User: How does this 92-residue minibinder sit on its target, a GNAT family acetyltransferase from Gloeobacter kilaueensis?

Starting design: NLFKEIENLIDSVEDTLSPAIRKLKELPGGKKSEEFKKEMDRLFKKLEKLLKKYDKLDENDPRLKEIKKELEEIKKEADKLKAKIEKALKAQ

Target: MVFLYEVRECLPEGFEALLTDSLNDGYQFLQRLKDEWFSGANCFARPGECLRAACEEDRLIGIGGINIDPYLNDPTRGRIRHLYVHSNFRRKSVASLILRTLEKDAVCHFHTLTLRTNNPEADLFYLKLGFLRVQGHSFVTHQKVLGSLDPRVS

This is the structural model for those sequences.
């Protein structure tokens, strides 16, 4: 039922409804995503960058992306950005689907994915997805080293 | 909710710095480019120091109000630096 696709030329139909949900939840980053998309400041267009939309029954229910990490001066490090799932759809593993798809997109371009969060639920979510906590970094709380899948190694 | 306001500010600073860094790399090397790199480095150090303080505080700590004020100043500095870089690029 949940369908994922890459956002390429236009923000998804239904983005305004998802944005409104996020603002009611107290998050401002989808407004900045919209502003930067239309100004051209960030269209997720550098090598390896991507933005993924999640839809159910033609309804946009989630979004998330990867930018090259701006703090690390290393284009092989991608930063998880703007991961949001509509408040009515949070118990359907939508965030996991978005992140796993982003990881598949990332494995050919990035050696490491990074993020920062101080949310305990987000901490547990990323640990379940194979991220490790990082201590001593001001800009990174979790990271995951990406590797190629090789059936003979598993 | 001061904790969430601070998190929104941190994200906003990051969203300002990311394109500013990218645009700075497009500038030809020279005195102006080196000055902008130094301003960026100072801003990173300010932000890093502030986040080290913030990460030690719980959501009810009264010091969060000062954290927010310092972040607002960092945001203003980031906006100004981004605008300077953009102006320099247009002058090419």
């Amino acid at each position: 039922m949940v369908f994922l696709y890459e956002v390429r030329e236009c923000l998804p139909e239904g983005f305004e409804a998802l944005l409104t949900d996020s603002l009611n939840d107290g998050y401002q980053f989808l407004q900045r995503l919209k502003d930067e998309w239309f100004s051209g400041a960030n269209c997720f267009a550098r090598p390896g960058e991507c933005l993924r939309a999640a839809c159910e029954e033609d309804r946009l229910i989630g979004i998330g992306g990867i930018n090259i990490d701006p703090y690390l001066n290393d284009p092989t490090r991608g930063r998880i950005r703007h991961l949001y799932v509509h408040s009515n759809f949070r118990r359907k593993s939508v965030a996991s689907l978005i992140l796993r798809t982003l990881e598949k997109d990332a494995v050919c371009h990035f050696h490491t994915l990074t993020l920062r969060t101080n949310n305990p639920e987000a901490d547990l979510f990323y640990l379940k997805l194979g991220f490790l906590r990082v201590q001593g970094h001001s800009f990174v709380t979790h990271q995951k080293v990406l590797g190629s899948l090789d059936p003979r190694v598993s | 909710n001061l904790f969430k306001e601070i998190e929104n500010l941190i994200d906003s600073v990051e969203d300002t710095l990311s394109p500013a860094i990218r645009k700075l790399k497009e500038l030809p090397g020279g005195k102006k480019s080196e000055e902008f790199k130094k301003e960026m480095d100072r801003l990173f150090k300010k932000l890093e120091k502030l986040l080290k303080k913030y990460d030690k505080l719980d959501e009810n700590d009264p010091r969060l109000k000062e954290i927010k004020k310092e972040l607002e100043e960092i945001k203003k500095e980031a906006d100004k630096l981004k605008a300077k870089i953009e102006k320099a690029l247009k002058a090419q």

Reply: Every structure and binding outcome here is predicted from a modelled interface, not measured. Two binder helices meet the target. On helix 1, K4 and N8 hydrogen-bond to the backbone around target G26, E7 pairs with target R116, and E14 and D15 form salt bridges among target R32, R79 and R81. On helix 2, F44, L47, E48 and L51 cover target Y71, S138 and F139, while D55 also pairs with target R116. Each step is compared with the reference, the best design so far.

User: What does the substitution E48F do?

Reply: It ranks far lower, and the start remains the reference. Binder E48 rests against S138 in a target loop. With phenylalanine there, the complex cannot be modelled reliably, so there are no new contacts to explain the drop.

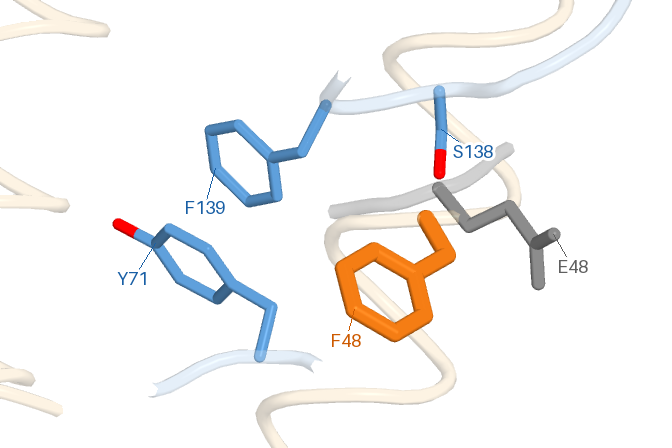
E48F, with the old side chain in gray, the new one in orange, and target Y71, S138 and F139 in blue. These views use one predicted model apiece and draw its polar contacts as dashes; the discussion ignores those that don't recur across predictions.

User: And P19I, in helix 1?

Reply: Computed binding goes up, making this the reference. Proline only grazes target A41, whereas isoleucine lies against both A41 and E36. Binder R22 also gains a hydrogen bond to target N42 and a salt bridge to target E49, though binder E14 loses its packing on target R81. Better surface coverage may be responsible, and removing a proline may also steady the helix.

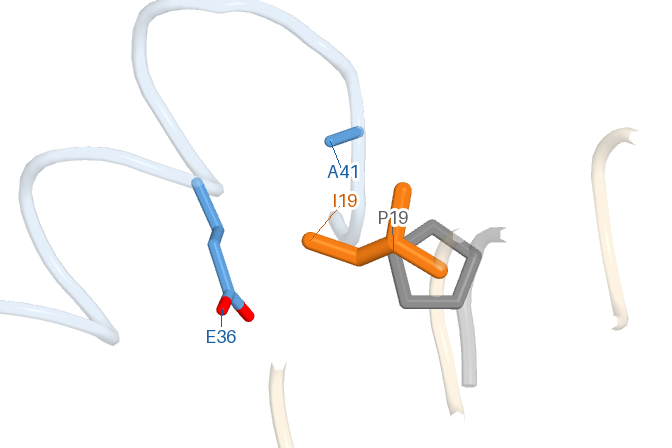
P19I beside target E36 and A41.

User: What about F3Q, E7Y, R22L and E48S together?

Reply: The calculation strongly disfavors the set, so it is dropped. Binder Q3 loses the contact with target N118. Y7 leaves target R116 and N118 for Y27 and F29, L22 gives up the bonds to target N42 and E49, and S48 hydrogen-bonds to target S138. The lost charge pairs could matter, despite a new one between binder D11 and target R32, but no substitution can be singled out.

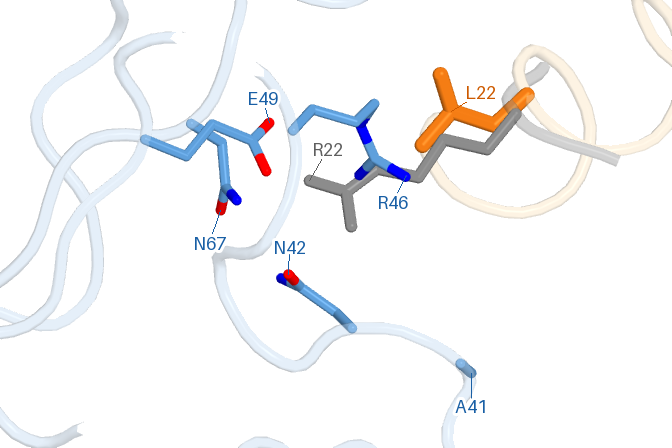
R22L among target A41, N42, R46, E49 and N67.

User: How do F3W, D11S, I21Y and E48M fare?

Reply: They rank far lower, and none is kept. In the reference, these binder positions meet target N118, R32 (faintly), P70 and the S138–F139 pair, respectively. The variant has no dependable placement, leaving the cause unclear.

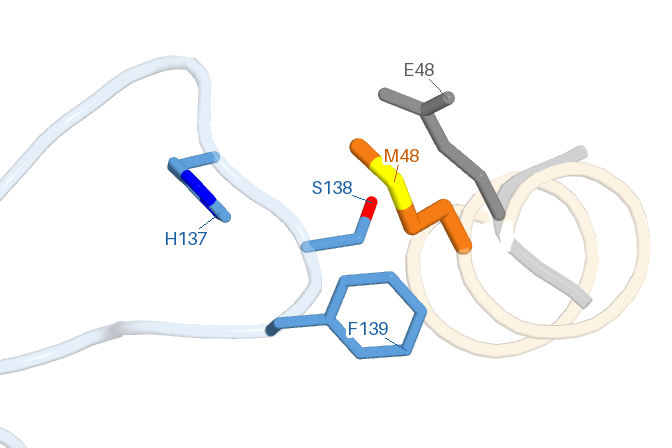
E48M near target H137, S138 and F139.

User: What happens with D11N alone?

Reply: Computed binding goes down, and the reference stands. Either side chain only brushes target R32, so the contacts don't explain the decline.

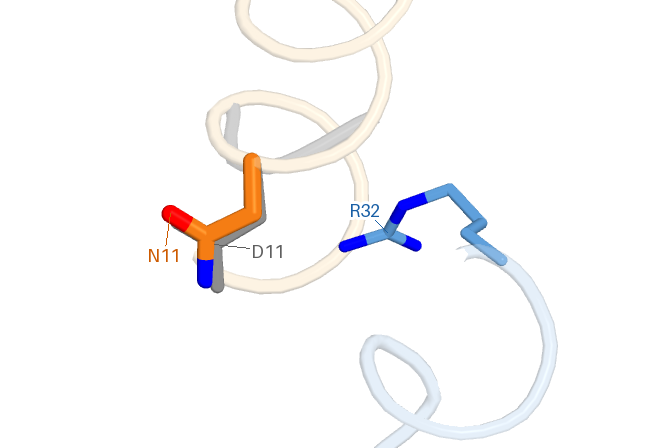
D11N next to target R32.

User: And S12A with L17V?

Reply: This pair ranks higher and becomes the reference. Binder A12 lies against target R32 as serine did, while V17 settles on target Y71, which leucine did not steadily reach. Elsewhere, binder E14 and L47 gain packing on target R81 and Y71, respectively, and binder Y54 hydrogen-bonds to target N118. The helices may seat more snugly, though the two substitutions are not separated.

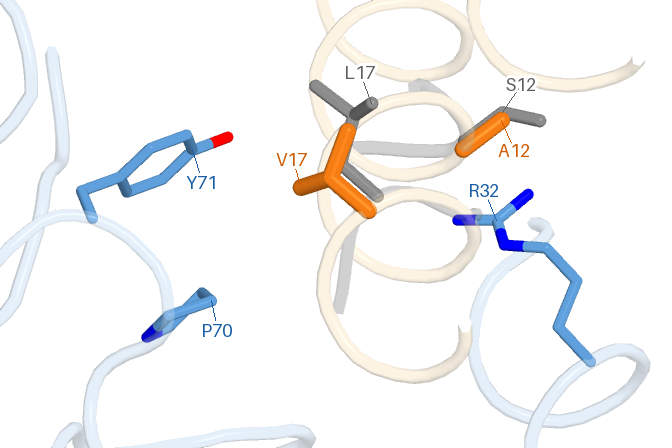
S12A and L17V with target R32, P70 and Y71.

User: What comes of F3V, D11K, K25R and L47Q?

Reply: The ranking is about the same, so the reference stays. Binder positions 3 and 11 remain marginal. R25 hydrogen-bonds to target N73 but approaches the similarly charged target R46. Q47 keeps leucine's contacts with target Y71 and F139 and adds a hydrogen bond to that tyrosine. Losses may offset these gains: binder E7 loses its salt bridge to target R116, and binder V17 its packing on target Y71.

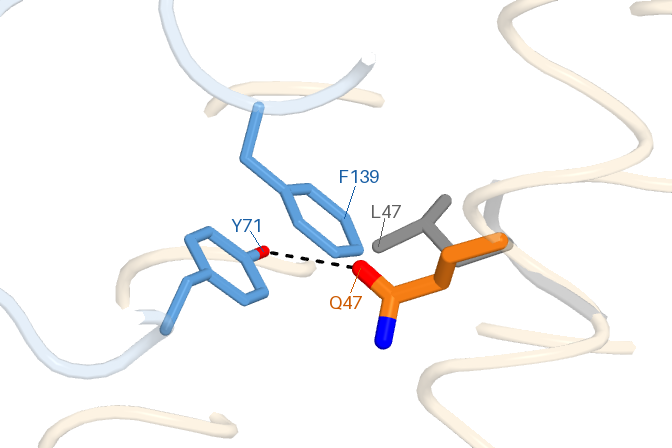
L47Q beside target Y71 and F139.

User: How about a step with D11N, S18D, I21V and E59L?

Reply: The calculation favors it, and all four enter the reference. Binder D18 stays against target P70 and adds salt bridges to target R46 and R81. In a binder loop, L59 reaches target P120, where glutamate had no steady partner. V21 largely withdraws from target P70, N11 remains peripheral, and E7 loses its bonds to target R116 and N118. The new charge pairs and nonpolar contact are plausible contributors, but the gain belongs to the group, which includes a substitution that ranked lower alone.

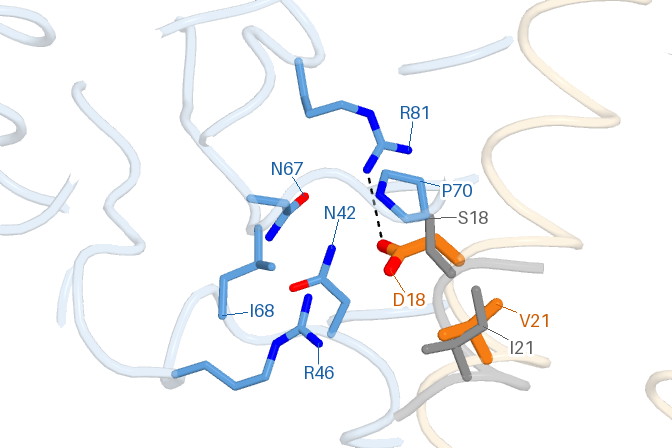
S18D and I21V among target N42, R46, N67, I68, P70 and R81.

User: What do D18S and I19V do from there?

Reply: Computed binding hardly moves, and neither is adopted. Binder S18 replaces the salt bridges with a hydrogen bond to target R81, while V19 still covers target E36 and A41. This suggests that the charge at 18 is dispensable and a smaller branched residue suffices at 19.

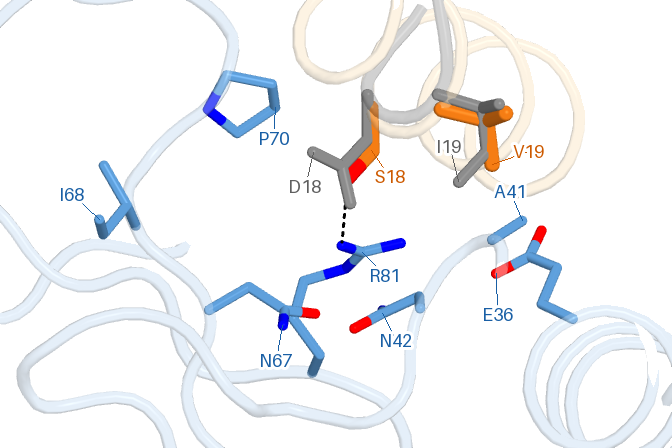
D18S and I19V with target E36, A41, P70 and R81.

User: And E14M?

Reply: It ranks lower, so glutamate stays. Methionine lies against target Y71, R116 and F139, and its backbone hydrogen-bonds to that tyrosine, but the salt bridges to target R79 and R81 vanish. Binder D18 also loses its bridge to target R46. Nonpolar contact seems a poor replacement for an acid beside these arginines.

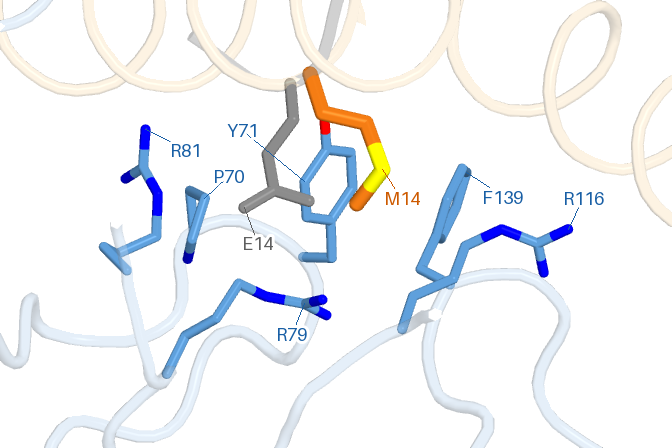
E14M among target P70, Y71, R79, R81, R116 and F139.

User: What is the effect of N11L with V17I?

Reply: The pair ranks about level with the reference and is not kept. Binder L11 only skims target F29 and R32, and I17 meets target Y71 as valine does. The added nonpolar bulk apparently finds little more to cover.

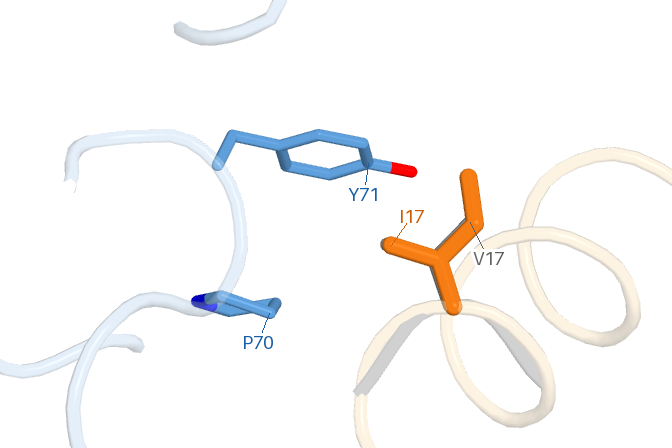
V17I beside target P70 and Y71.

User: What about L59A, in the binder loop?

Reply: The calculation has no real preference, and leucine remains. Alanine loses the contact with target P120, and packing near target N118 and N119 thins, while binder N8 and A12 gain contact with target Q28 and R32, respectively. Reaching that proline therefore looks optional.

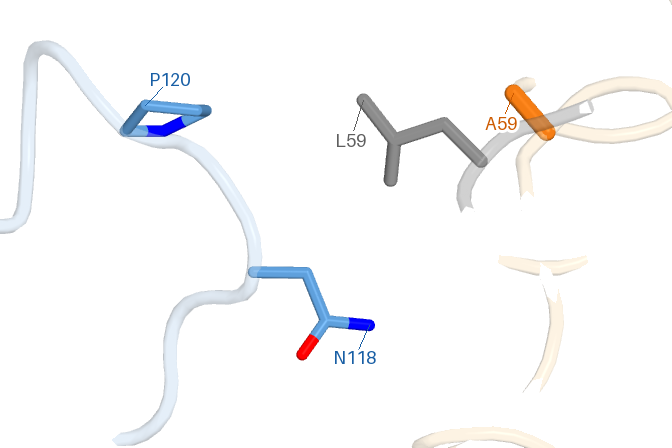
L59A near target N118 and P120.

User: How does N8H compare?

Reply: Computed binding is essentially unchanged, so asparagine is retained. Histidine preserves the hydrogen bond to the backbone of target G26 and leans on target Y27, but binder K4 stops packing against both. One contact may simply replace another.

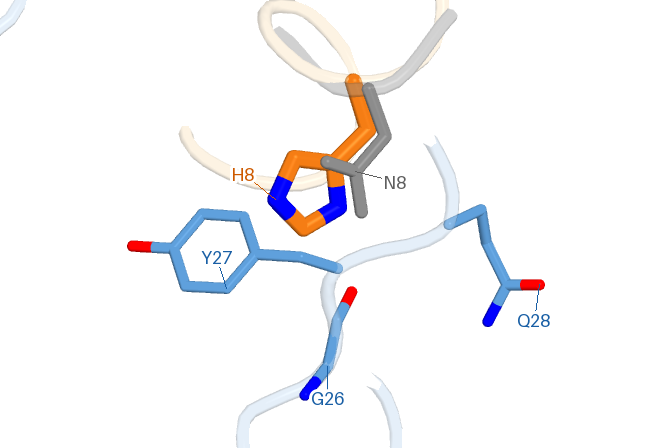
N8H alongside target G26, Y27 and Q28.

User: And N11W with D18Q?

Reply: They rank about the same, leaving the reference in place. Binder W11 reaches target Y27 and F29, which asparagine does not. Q18 exchanges the salt bridges for a hydrogen bond to target R81 and rests on target N67 and P70. The effects may cancel, or both may be small.

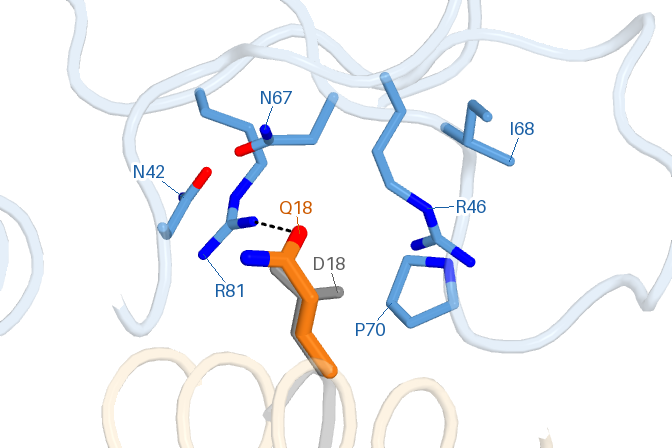
D18Q among target N42, R46, N67, I68, P70 and R81.

User: What does E14D do?

Reply: It is neither favored nor disfavored, and E14 carries on. The shorter aspartate loses target R81 but keeps the salt bridge to target R79 and hydrogen-bonds to target Y71. Taken with methionine's result, this suggests that charge matters more here than length.

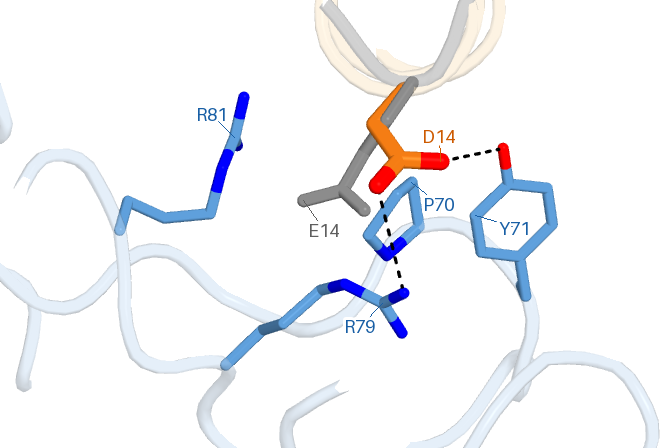
E14D with target P70, Y71, R79 and R81.

User: What happens with L47W and L59M?

Reply: Computed binding goes down, and both are discarded. Binder W47 still meets target Y71 and F139, and M59 still meets target P120. However, binder E14 and V17 lose packing on target R81 and Y71, respectively. The large indole may crowd this patch, although methionine's share is unknown.

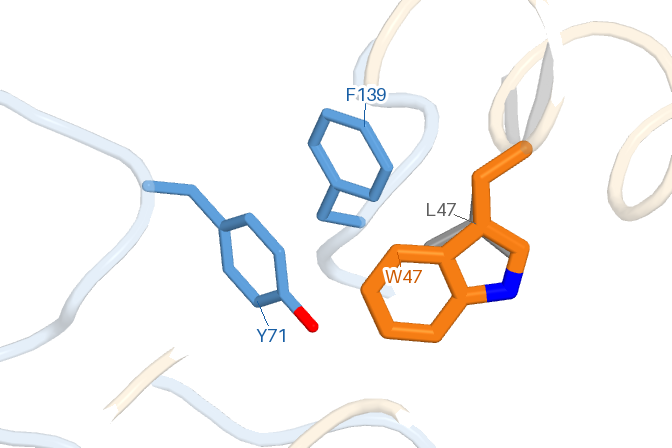
L47W beside target Y71 and F139.

User: Which design is best overall?

Reply: The one carrying D11N, S12A, L17V, S18D, P19I, I21V and E59L. It ranks far higher than the start, and its interface is predicted with confidence.

Final design: NLFKEIENLINAVEDTVDIAVRKLKELPGGKKSEEFKKEMDRLFKKLEKLLKKYDKLDLNDPRLKEIKKELEEIKKEADKLKAKIEKALKAQ

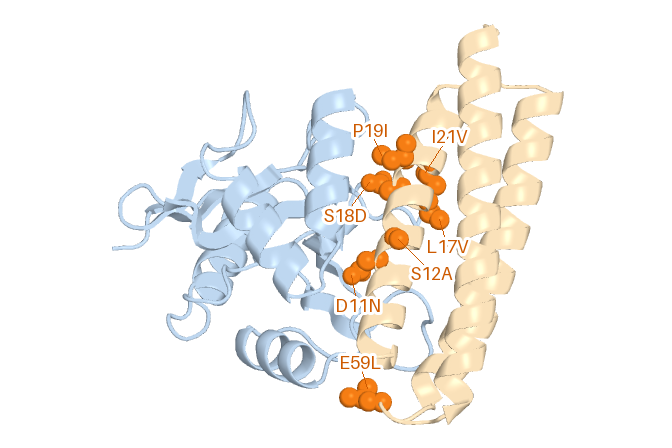
The whole final complex, with the target in pale blue, the binder in pale orange and side chains that differ from the start as orange spheres.

User: What does this target want from a binder?

Reply: The predictions favor acids on helix 1 facing target R32, R79 and R81. Binder position 14 accepts glutamate or aspartate, while D15 forms salt bridges but is never varied. They also favor a branched nonpolar residue at 19 against target E36 and A41, where replacing proline with isoleucine is the only gain traced to one substitution. Valine or isoleucine suits 17 against target Y71, and aspartate, serine or glutamine can link 18 to target R81.

On helix 2, the favored design covers target Y71 and F139 with F44, L47 and L51, and pairs D55 with target R116. Binder positions 8 and 59 show some latitude, while 11 gives mixed evidence.

The predictions argue against proline at 19, methionine in place of the acid at 14, and phenylalanine at 48. Every step that replaces binder E48 ranks far lower, though only E48F is tried alone. More tentatively, since the evidence comes from combined substitutions, they favor avoiding tryptophan at 47 and preserving binder R22's bonds to target N42 and E49.